Design review of a nanobody against a MoaD/ThiS family protein

The target was a MoaD/ThiS family protein from a Chloroflexota bacterium.

Target sequence: MSISLHLYGTIAQHAGGKHIATLTIPLEGTTTVRELLARFSIPPEETGLVFINAVLHDLPGLHLSLDDPVHDGDHVGIFAADYVWPYQYRGGAPMSSKLAAYTQTHDYLRHRPREAQ

Starting nanobody, numbered sequentially rather than by an antibody scheme: QVQLVESGGGLVQAGDSLRLACAASGITSNILVMGWFRQAPGKEREYIARIVTGDGRAYYADSVKGRYTISRDNAKNTAYLQMNSLKPEDTANYYCAALSLSPYGRRVQLNVYWGQGTQVTVSS

A model of the two together, with the target as the first chain:
């Protein structure tokens, strides 16, 4: 069991890439986005957009996706917080159910945990 | 739809400081990132700095680290670029950009908006 992990921008350096790292990651039991980041010592605050199977799960400064599970065969894209908007998704993307629910009921900025306003 | 208007450019001397402003108007609540780019004559556009609007984290190109500071006034939907210790090499047209997301149902449309630019000229 494995996933395809793609790191973009400065966070790729944690996995030996300059601006892109592409890896096959073996899975053991339940694995989350948080656990993938931990494998490469990537602090979550350095990440921004997260895509799983071309579905948007996270936005810069939100970090909603950390406990989202990943499954066998998933394509996981994680972008540095300072990354220029990814070319492959410039035409838009579907959102995860969790992210879609937040965007229906909240401005993105209201989800900043330190500053409620 | 978002409109961006830059201001604060001008002619200054080497060693001077200058503050650029980028005011965003229209549907601004979903702006994720605001940033600054510059383009010198005969050169490609260069990334300078960006700010994540939700938490205020700022990021800088190596060429300007230590000399430039980006900030944002949330109440005014305005990003600022403070430029210190200016050099003739900083002469360029400076552009503001904003990345916005437009949720629609279970999808999002991604939009990048650009300002018209403000000229900065640094004489030796």
């Amino acid at each position: 069991m494995s996933i395809s992990l793609h790191l973009y921008g400065t966070i790729a350096q944690h996995a030996g890439g300059k601006h892109i790292a592409t890896l096959t990651i073996p899975l053991e039991g339940t694995t989350t986005v948080r656990e993938l980041l931990a494998r490469f010592s990537i602090p979550p605050e350095e990440t921004g957009l997260v895509f799983i199977n071309a579905v948007l799960h996270d936005l810069p400064g939100l970090h909603l996706s950390l406990d989202d599970p990943v499954h066998d065969g998933d394509h996981v894209g994680i972008f540095a917080a300072d990354y220029v908007w990814p070319y492959q998704y410039r035409g838009g993307a579907p959102m995860s159910s969790k992210l879609a629910a937040y965007t229906q009921t909240h401005d993105y900025l209201r989800h900043r945990p330190r500053e409620a306003q | 739809q978002v409109q961006l208007v830059e201001s604060g450019g001008g002619l200054v001397q080497a060693g001077d400081s200058l503050r650029l402003a980028c005011a965003a108007s229209g549907i601004t609540s979903n702006i994720l990132v605001m940033g600054w780019f510059r383009q010198a004559p005969g050169k490609e556009r260069e990334y300078i700095a960006r700010i994540v609007t939700g938490d205020g984290r700022a990021y800088y190109a190596d060429s300007v680290k230590g000399r430039y500071t980006i900030s944002r006034d949330n109440a005014k939907n305005t990003a600022y670029l403070q430029m210190n210790s200016l050099k003739p090499e900083d002469t360029a047209n400076y552009y503001c950009a904003a990345l916005s997301l437009s949720p629609y149902g279970r999808r999002v449309q991604l939009n990048v908006y650009w300002g018209q630019g403000t000229q900065v000229t640094v004489s030796s």

All structures, and all judgments of whether an edit strengthened, weakened or preserved binding, were computed rather than measured.

Once Arg107Thr was made in CDR3, the binder was predicted to grip the target more loosely than the starting sequence, which served as the working design. Arg107 had rested against target Pro94. With threonine no reliable complex emerged, so the value of a long side chain here could only be inferred.

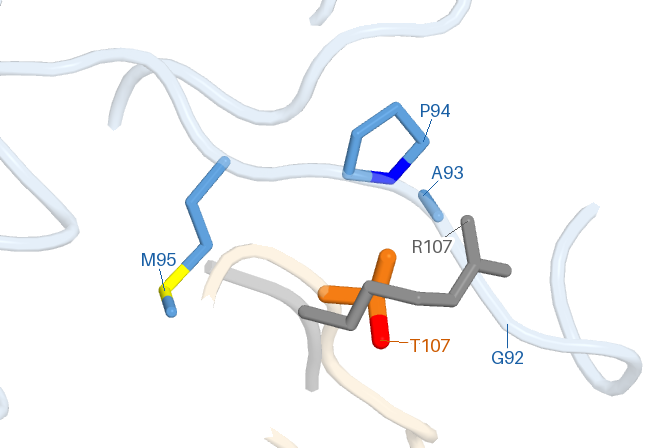
Arg107Thr near target Gly92 to Met95, with the old side chain in gray, the new one in orange and target residues in blue. Only one of the repeated predictions is pictured each time, with dashes for its possible hydrogen bonds; the description keeps to bonds found in a majority of the models.

With Asp55Asn+Arg107Thr, the modelled association seemed to deteriorate. Asp55, in CDR2, had only grazed target Gly61. The binder again could not be placed with confidence, so removing that charge did not rescue the threonine variant.

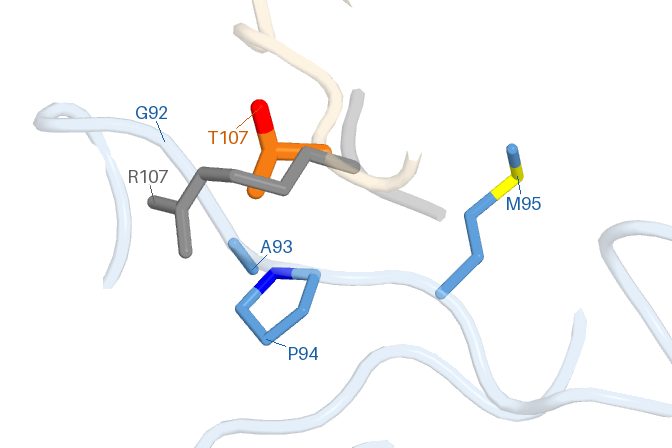
Arg107Thr beside target Gly92, Ala93, Pro94 and Met95.

The next step, Thr53Ser+Val108Ile, was predicted to reduce binding. Thr53 in CDR2 had brushed target Leu109, while Val108 in CDR3 had paired its backbone with target Ala93 and leaned on Met95. No dependable pose was obtained, and neither edit could be blamed individually.

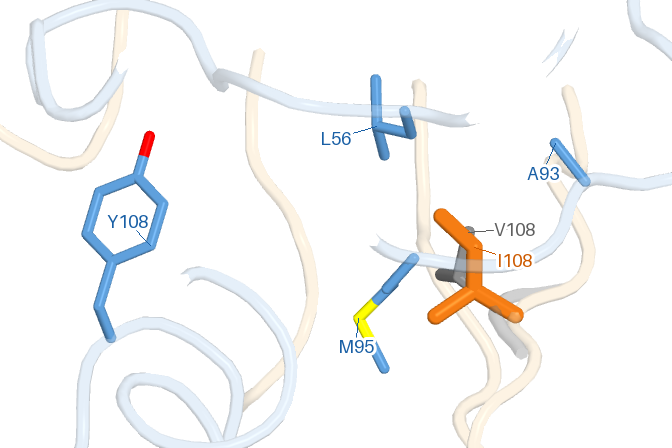
Val108Ile among target Leu56, Ala93, Met95 and Tyr108.

Leu99Ile+Arg107Trp, both in CDR3, produced predicted binding about equivalent to the working design's. Residue 99 traded target Trp85 for Val84, and Trp107 spread across target Gly92, Ala93 and Pro94. Binder Arg57 lost its hydrogen bond to the target's Glu45 backbone. In this pairing at least, a large aromatic could stand in for Arg107, but the edits were not kept.

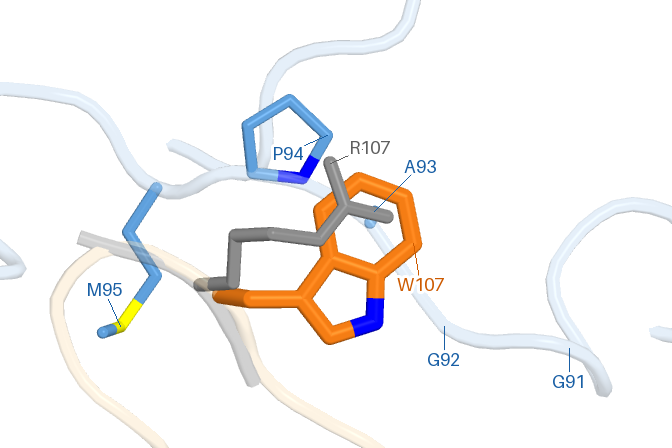
Arg107Trp along target Gly91 to Met95.

Once Val52Asp was made in CDR2, the binder was expected to hold on about as tightly as before. Valine's contact with target Pro60 gave way to a hydrogen bond with the Gly61 backbone. The pose shifted: binder Val33 and Leu99 reached Pro60, while Arg50 and Arg57 lost their bonds to target Asp82 and Glu45. Gains and losses apparently cancelled, and valine stayed.

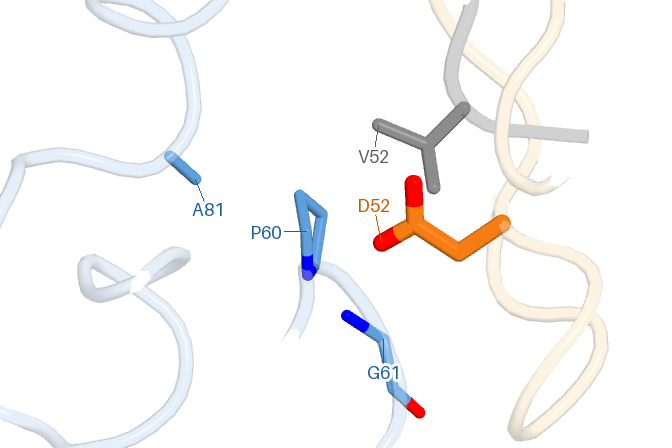
Val52Asp near target Pro60, Gly61 and Ala81.

With Thr53Arg+Asp55Glu, the predicted association seemed to hold. Arg53 turned a glancing contact with target Leu109 into a hydrogen bond to its backbone, but lay against the like-charged target Arg110. Glu55 remained peripheral. The binder moved, again losing the Arg50 and Arg57 bonds, and the pair was set aside.

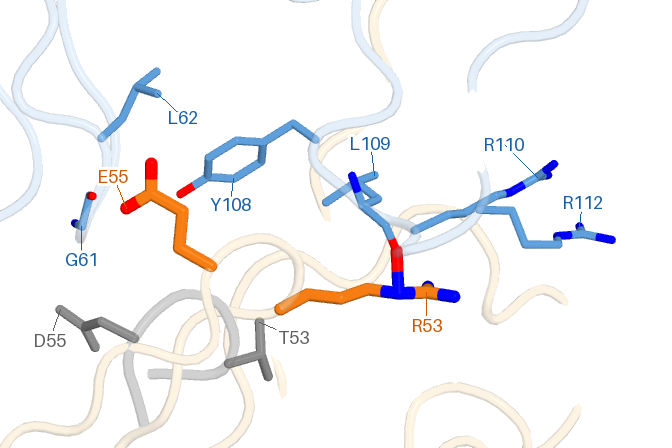
Thr53Arg+Asp55Glu with target Gly61, Leu62, Tyr108, Leu109, Arg110 and Arg112.

Arg50Asn+Val112Thr was predicted to enhance binding greatly and became the working design. In CDR2, Arg50 had bonded to the target's Asp82 backbone and touched Val84; the shorter Asn50 bonded to the Ala81 backbone while staying against Asp82. In CDR3, Thr112 met target Trp85, where valine had made no lasting contact. Binder Val33 gained target Pro60, and Tyr59 replaced Arg57 in bonding to target Glu45. Less bulk at 50 may have allowed closer seating, but the edits were never separated.

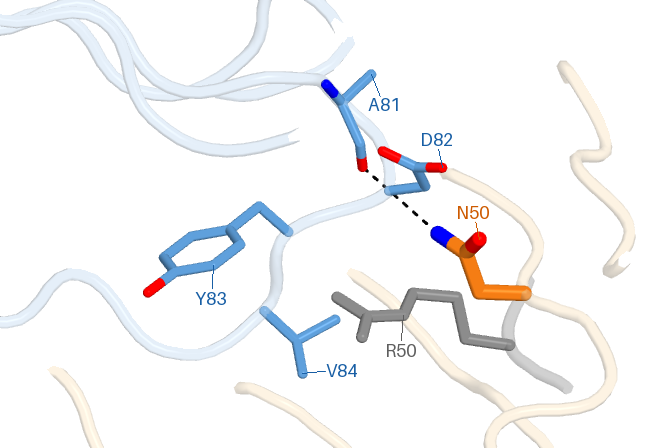
Arg50Asn beside target Ala81, Asp82, Tyr83 and Val84.

Val52Asn, compared with this new working design, produced looser predicted binding and was dropped. Asparagine bonded to the backbone of target Pro60 instead of nestling against the residue, and binder Asn50 and Asp55 lost contact with target Asp82 and Gly61. As with aspartate earlier, exchanging nonpolar contact for a hydrogen bond brought no advantage.

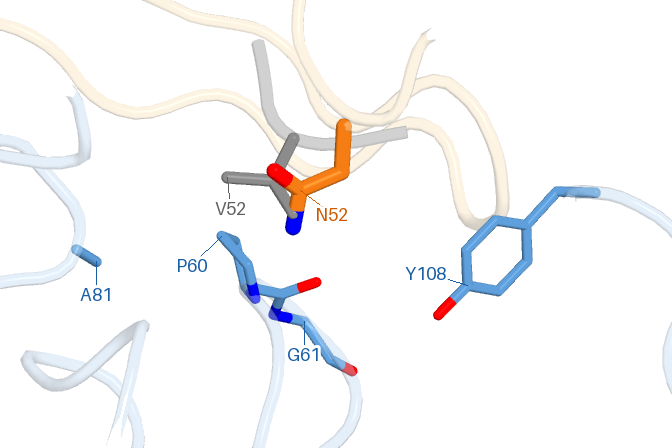
Val52Asn near target Pro60, Gly61, Ala81 and Tyr108.

Once Asn30Ser+Leu32Asn was made in CDR1, the modelled grip loosened, and the pair was discarded. Asn30 had sat against target Leu109, and Leu32 against Leu59 and Tyr108. Their replacements only skimmed the target, and the shifted pose cost several CDR2 contacts. Small polar side chains probably covered this hydrophobic patch poorly, though their separate shares were unclear.

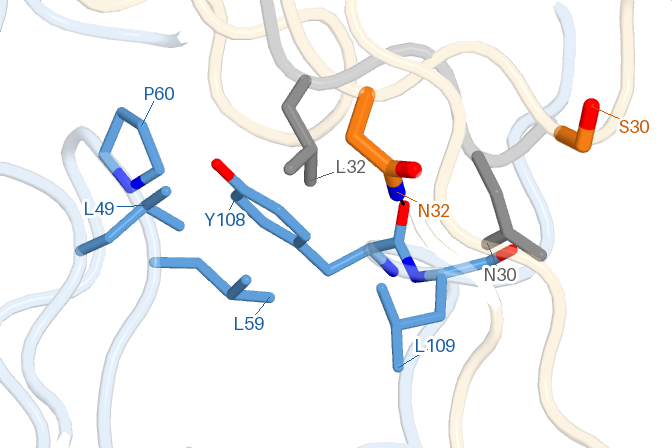
Asn30Ser+Leu32Asn with target Leu49, Leu59, Pro60, Tyr108 and Leu109.

With Gln109Asp in CDR3, the predicted association seemed to improve, and the edit joined the working design. Glutamine had bonded to the backbone of target Arg90 and Gly92; aspartate bonded to that of Gly91 and Gly92. A short carboxylate is a good acceptor for exposed backbone NH groups, which may explain the fit. As the pose adjusted, binder Val33 and Ala97 gained target Trp85 and Arg107 bonded to target Gly92, although Asn50 lost its bond and Asn30 eased off target Leu109.

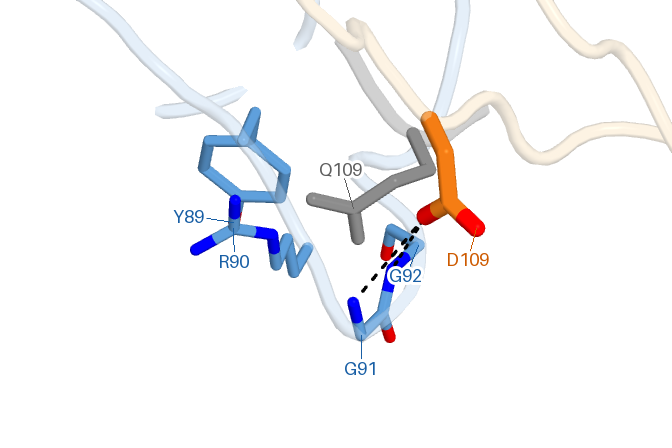
Gln109Asp against target Tyr89, Arg90, Gly91 and Gly92.

Leu32Tyr was predicted to reduce binding and was not adopted. Tyrosine kept leucine's contacts with target Leu59 and Tyr108 and added a hydrogen bond to the Pro60 backbone. However, binder Val33, Asp55 and Arg57 lost their contacts with target Pro60, Gly61 and Glu45. The ring may have gained locally by displacing its neighbors.

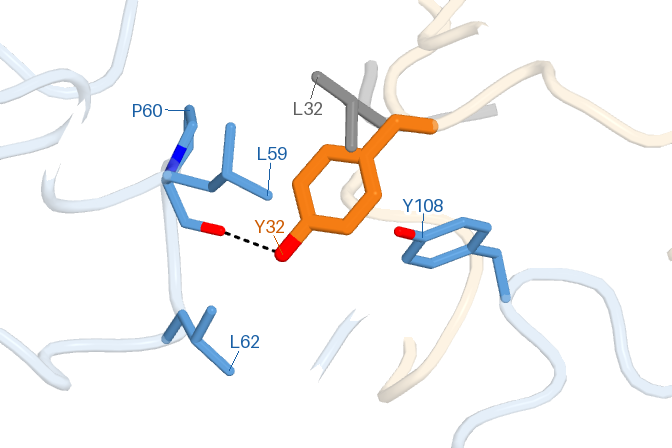
Leu32Tyr among target Leu59, Pro60, Leu62 and Tyr108.

Ile31Arg in CDR1 produced far looser predicted binding than the working design, with no trustworthy pose. Isoleucine had made only faint contact with target Tyr108, so the contacts did not explain the loss. It may have been supporting the loop's shape.

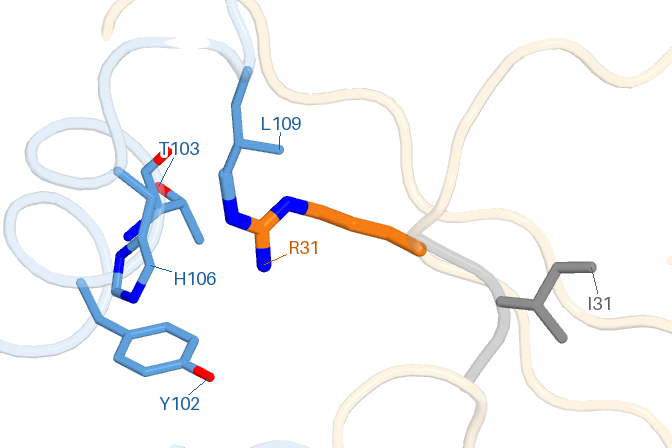
Ile31Arg near target Tyr102, Thr103, His106 and Leu109.

Once Arg106Gly was made in CDR3, the binder was expected to grip far more loosely. Arginine had paired its backbone with target Met95, hydrogen-bonded to Ser97 and lain against Ala100. Glycine kept none of this, not even the backbone bond, suggesting that losing the side chain and adding flexibility unmoored this stretch. Arginine was retained.

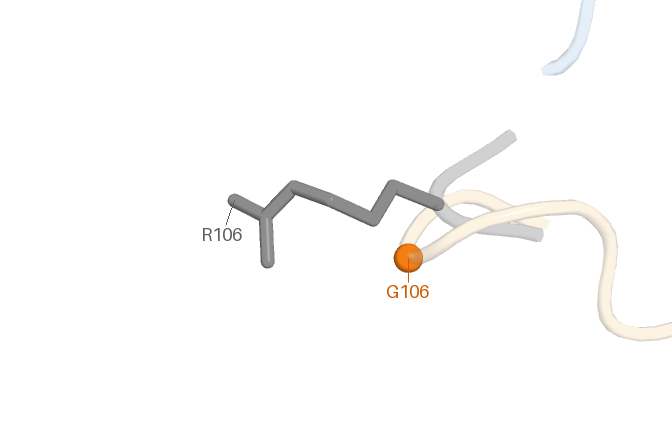
Arg106Gly, with the old binder laid onto the new pose and no target residue close enough to draw.

With Asn30Ser alone, the predicted association seemed to deteriorate sharply. Asparagine by now only skirted target Tyr108 and Leu109, and serine actually settled against Tyr108. Yet the pose shifted, and binder Asp55, Arg57 and Leu99 lost target Gly61, Glu45 and Val84. Asn30, which stayed, perhaps mattered more for positioning CDR1 than for its own contacts.

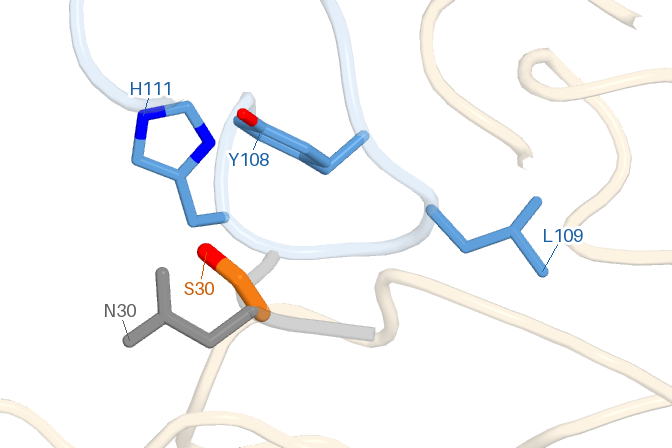
Asn30Ser near target Tyr108, Leu109 and His111, with the old binder laid onto the new pose.

Gly35Ser, at the end of CDR1, was predicted to reduce binding greatly and was rejected. Glycine had lightly touched target Trp85, whereas serine lightly touched Val84. Binder Phe37 reached Val84 and Asn50 bonded to target Asp82, but Val33 and Ala97 both lost Trp85. Even a small side chain probably took up room that the indole needed.

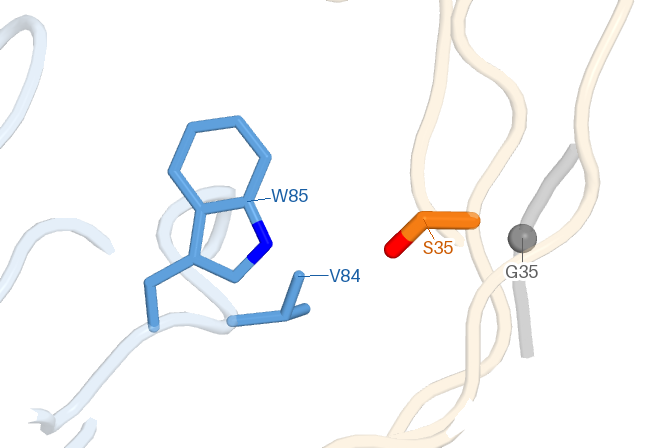
Gly35Ser beside target Val84 and Trp85.

Leu99Trp, compared with the working design, produced far tighter predicted binding and was kept. Leucine had rested on target Val84. Tryptophan reached Leu49, Leu59, Pro60, Val84 and Trp85, and hydrogen-bonded to the backbone of Val84 and Tyr87. Binder Arg57 regained its bond to target Glu45, while Leu32, Asn50 and Thr53 gave up peripheral contacts. The indole apparently filled a hydrophobic pocket that neither leucine nor isoleucine could span.

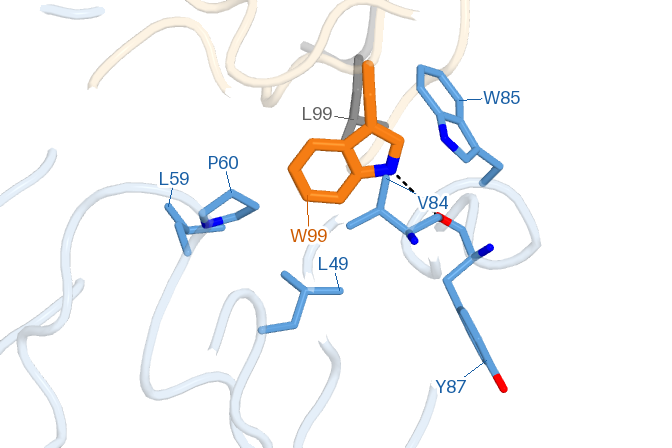
Leu99Trp among target Leu49, Leu59, Pro60, Val84, Trp85 and Tyr87.

The best design overall carried Arg50Asn+Leu99Trp+Gln109Asp+Val112Thr. It was predicted to bind far better than the start, with a confidently modelled interface.

Final sequence: QVQLVESGGGLVQAGDSLRLACAASGITSNILVMGWFRQAPGKEREYIANIVTGDGRAYYADSVKGRYTISRDNAKNTAYLQMNSLKPEDTANYYCAAWSLSPYGRRVDLNTYWGQGTQVTVSS

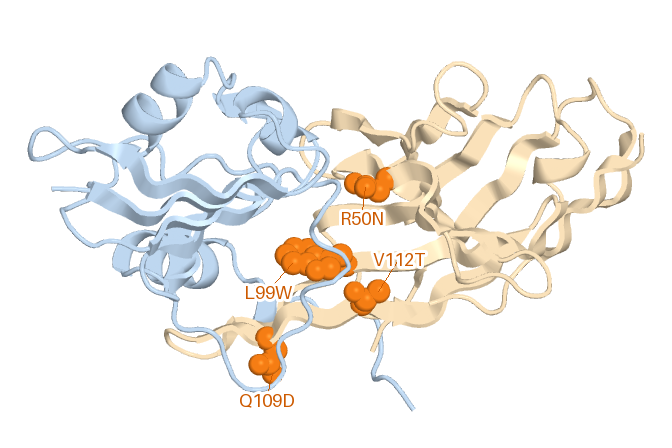
The final complex, with the target in pale blue, the binder in pale orange and side chains that differ from the start as orange spheres.

The predictions favored a binder built around the target's hydrophobic patch from Leu49, Leu59 and Pro60 to Val84 and Trp85. That meant a large aromatic at binder position 99, moderate aliphatic side chains at 32 and 52, and glycine at 35. In the final model, target Trp85 was surrounded by binder Val33, Phe37, Tyr47, Asn50, Ala97, Trp99 and Thr112, with the small polar residues at 50 and 112 supported only as a pair.

They also favored CDR3 running along target Tyr89 to Ser97, held by backbone pairing at binder 106, 108 and 110, with arginine at 106, a large side chain at 107 and aspartate at 109. They disfavored crowding target Trp85, shortening Arg106 or Arg107, and disturbing binder Asn30 or Ile31, however lightly these touched the target. New hydrogen bonds near target Pro60 and Gly61 brought no predicted benefit when they cost neighboring contacts.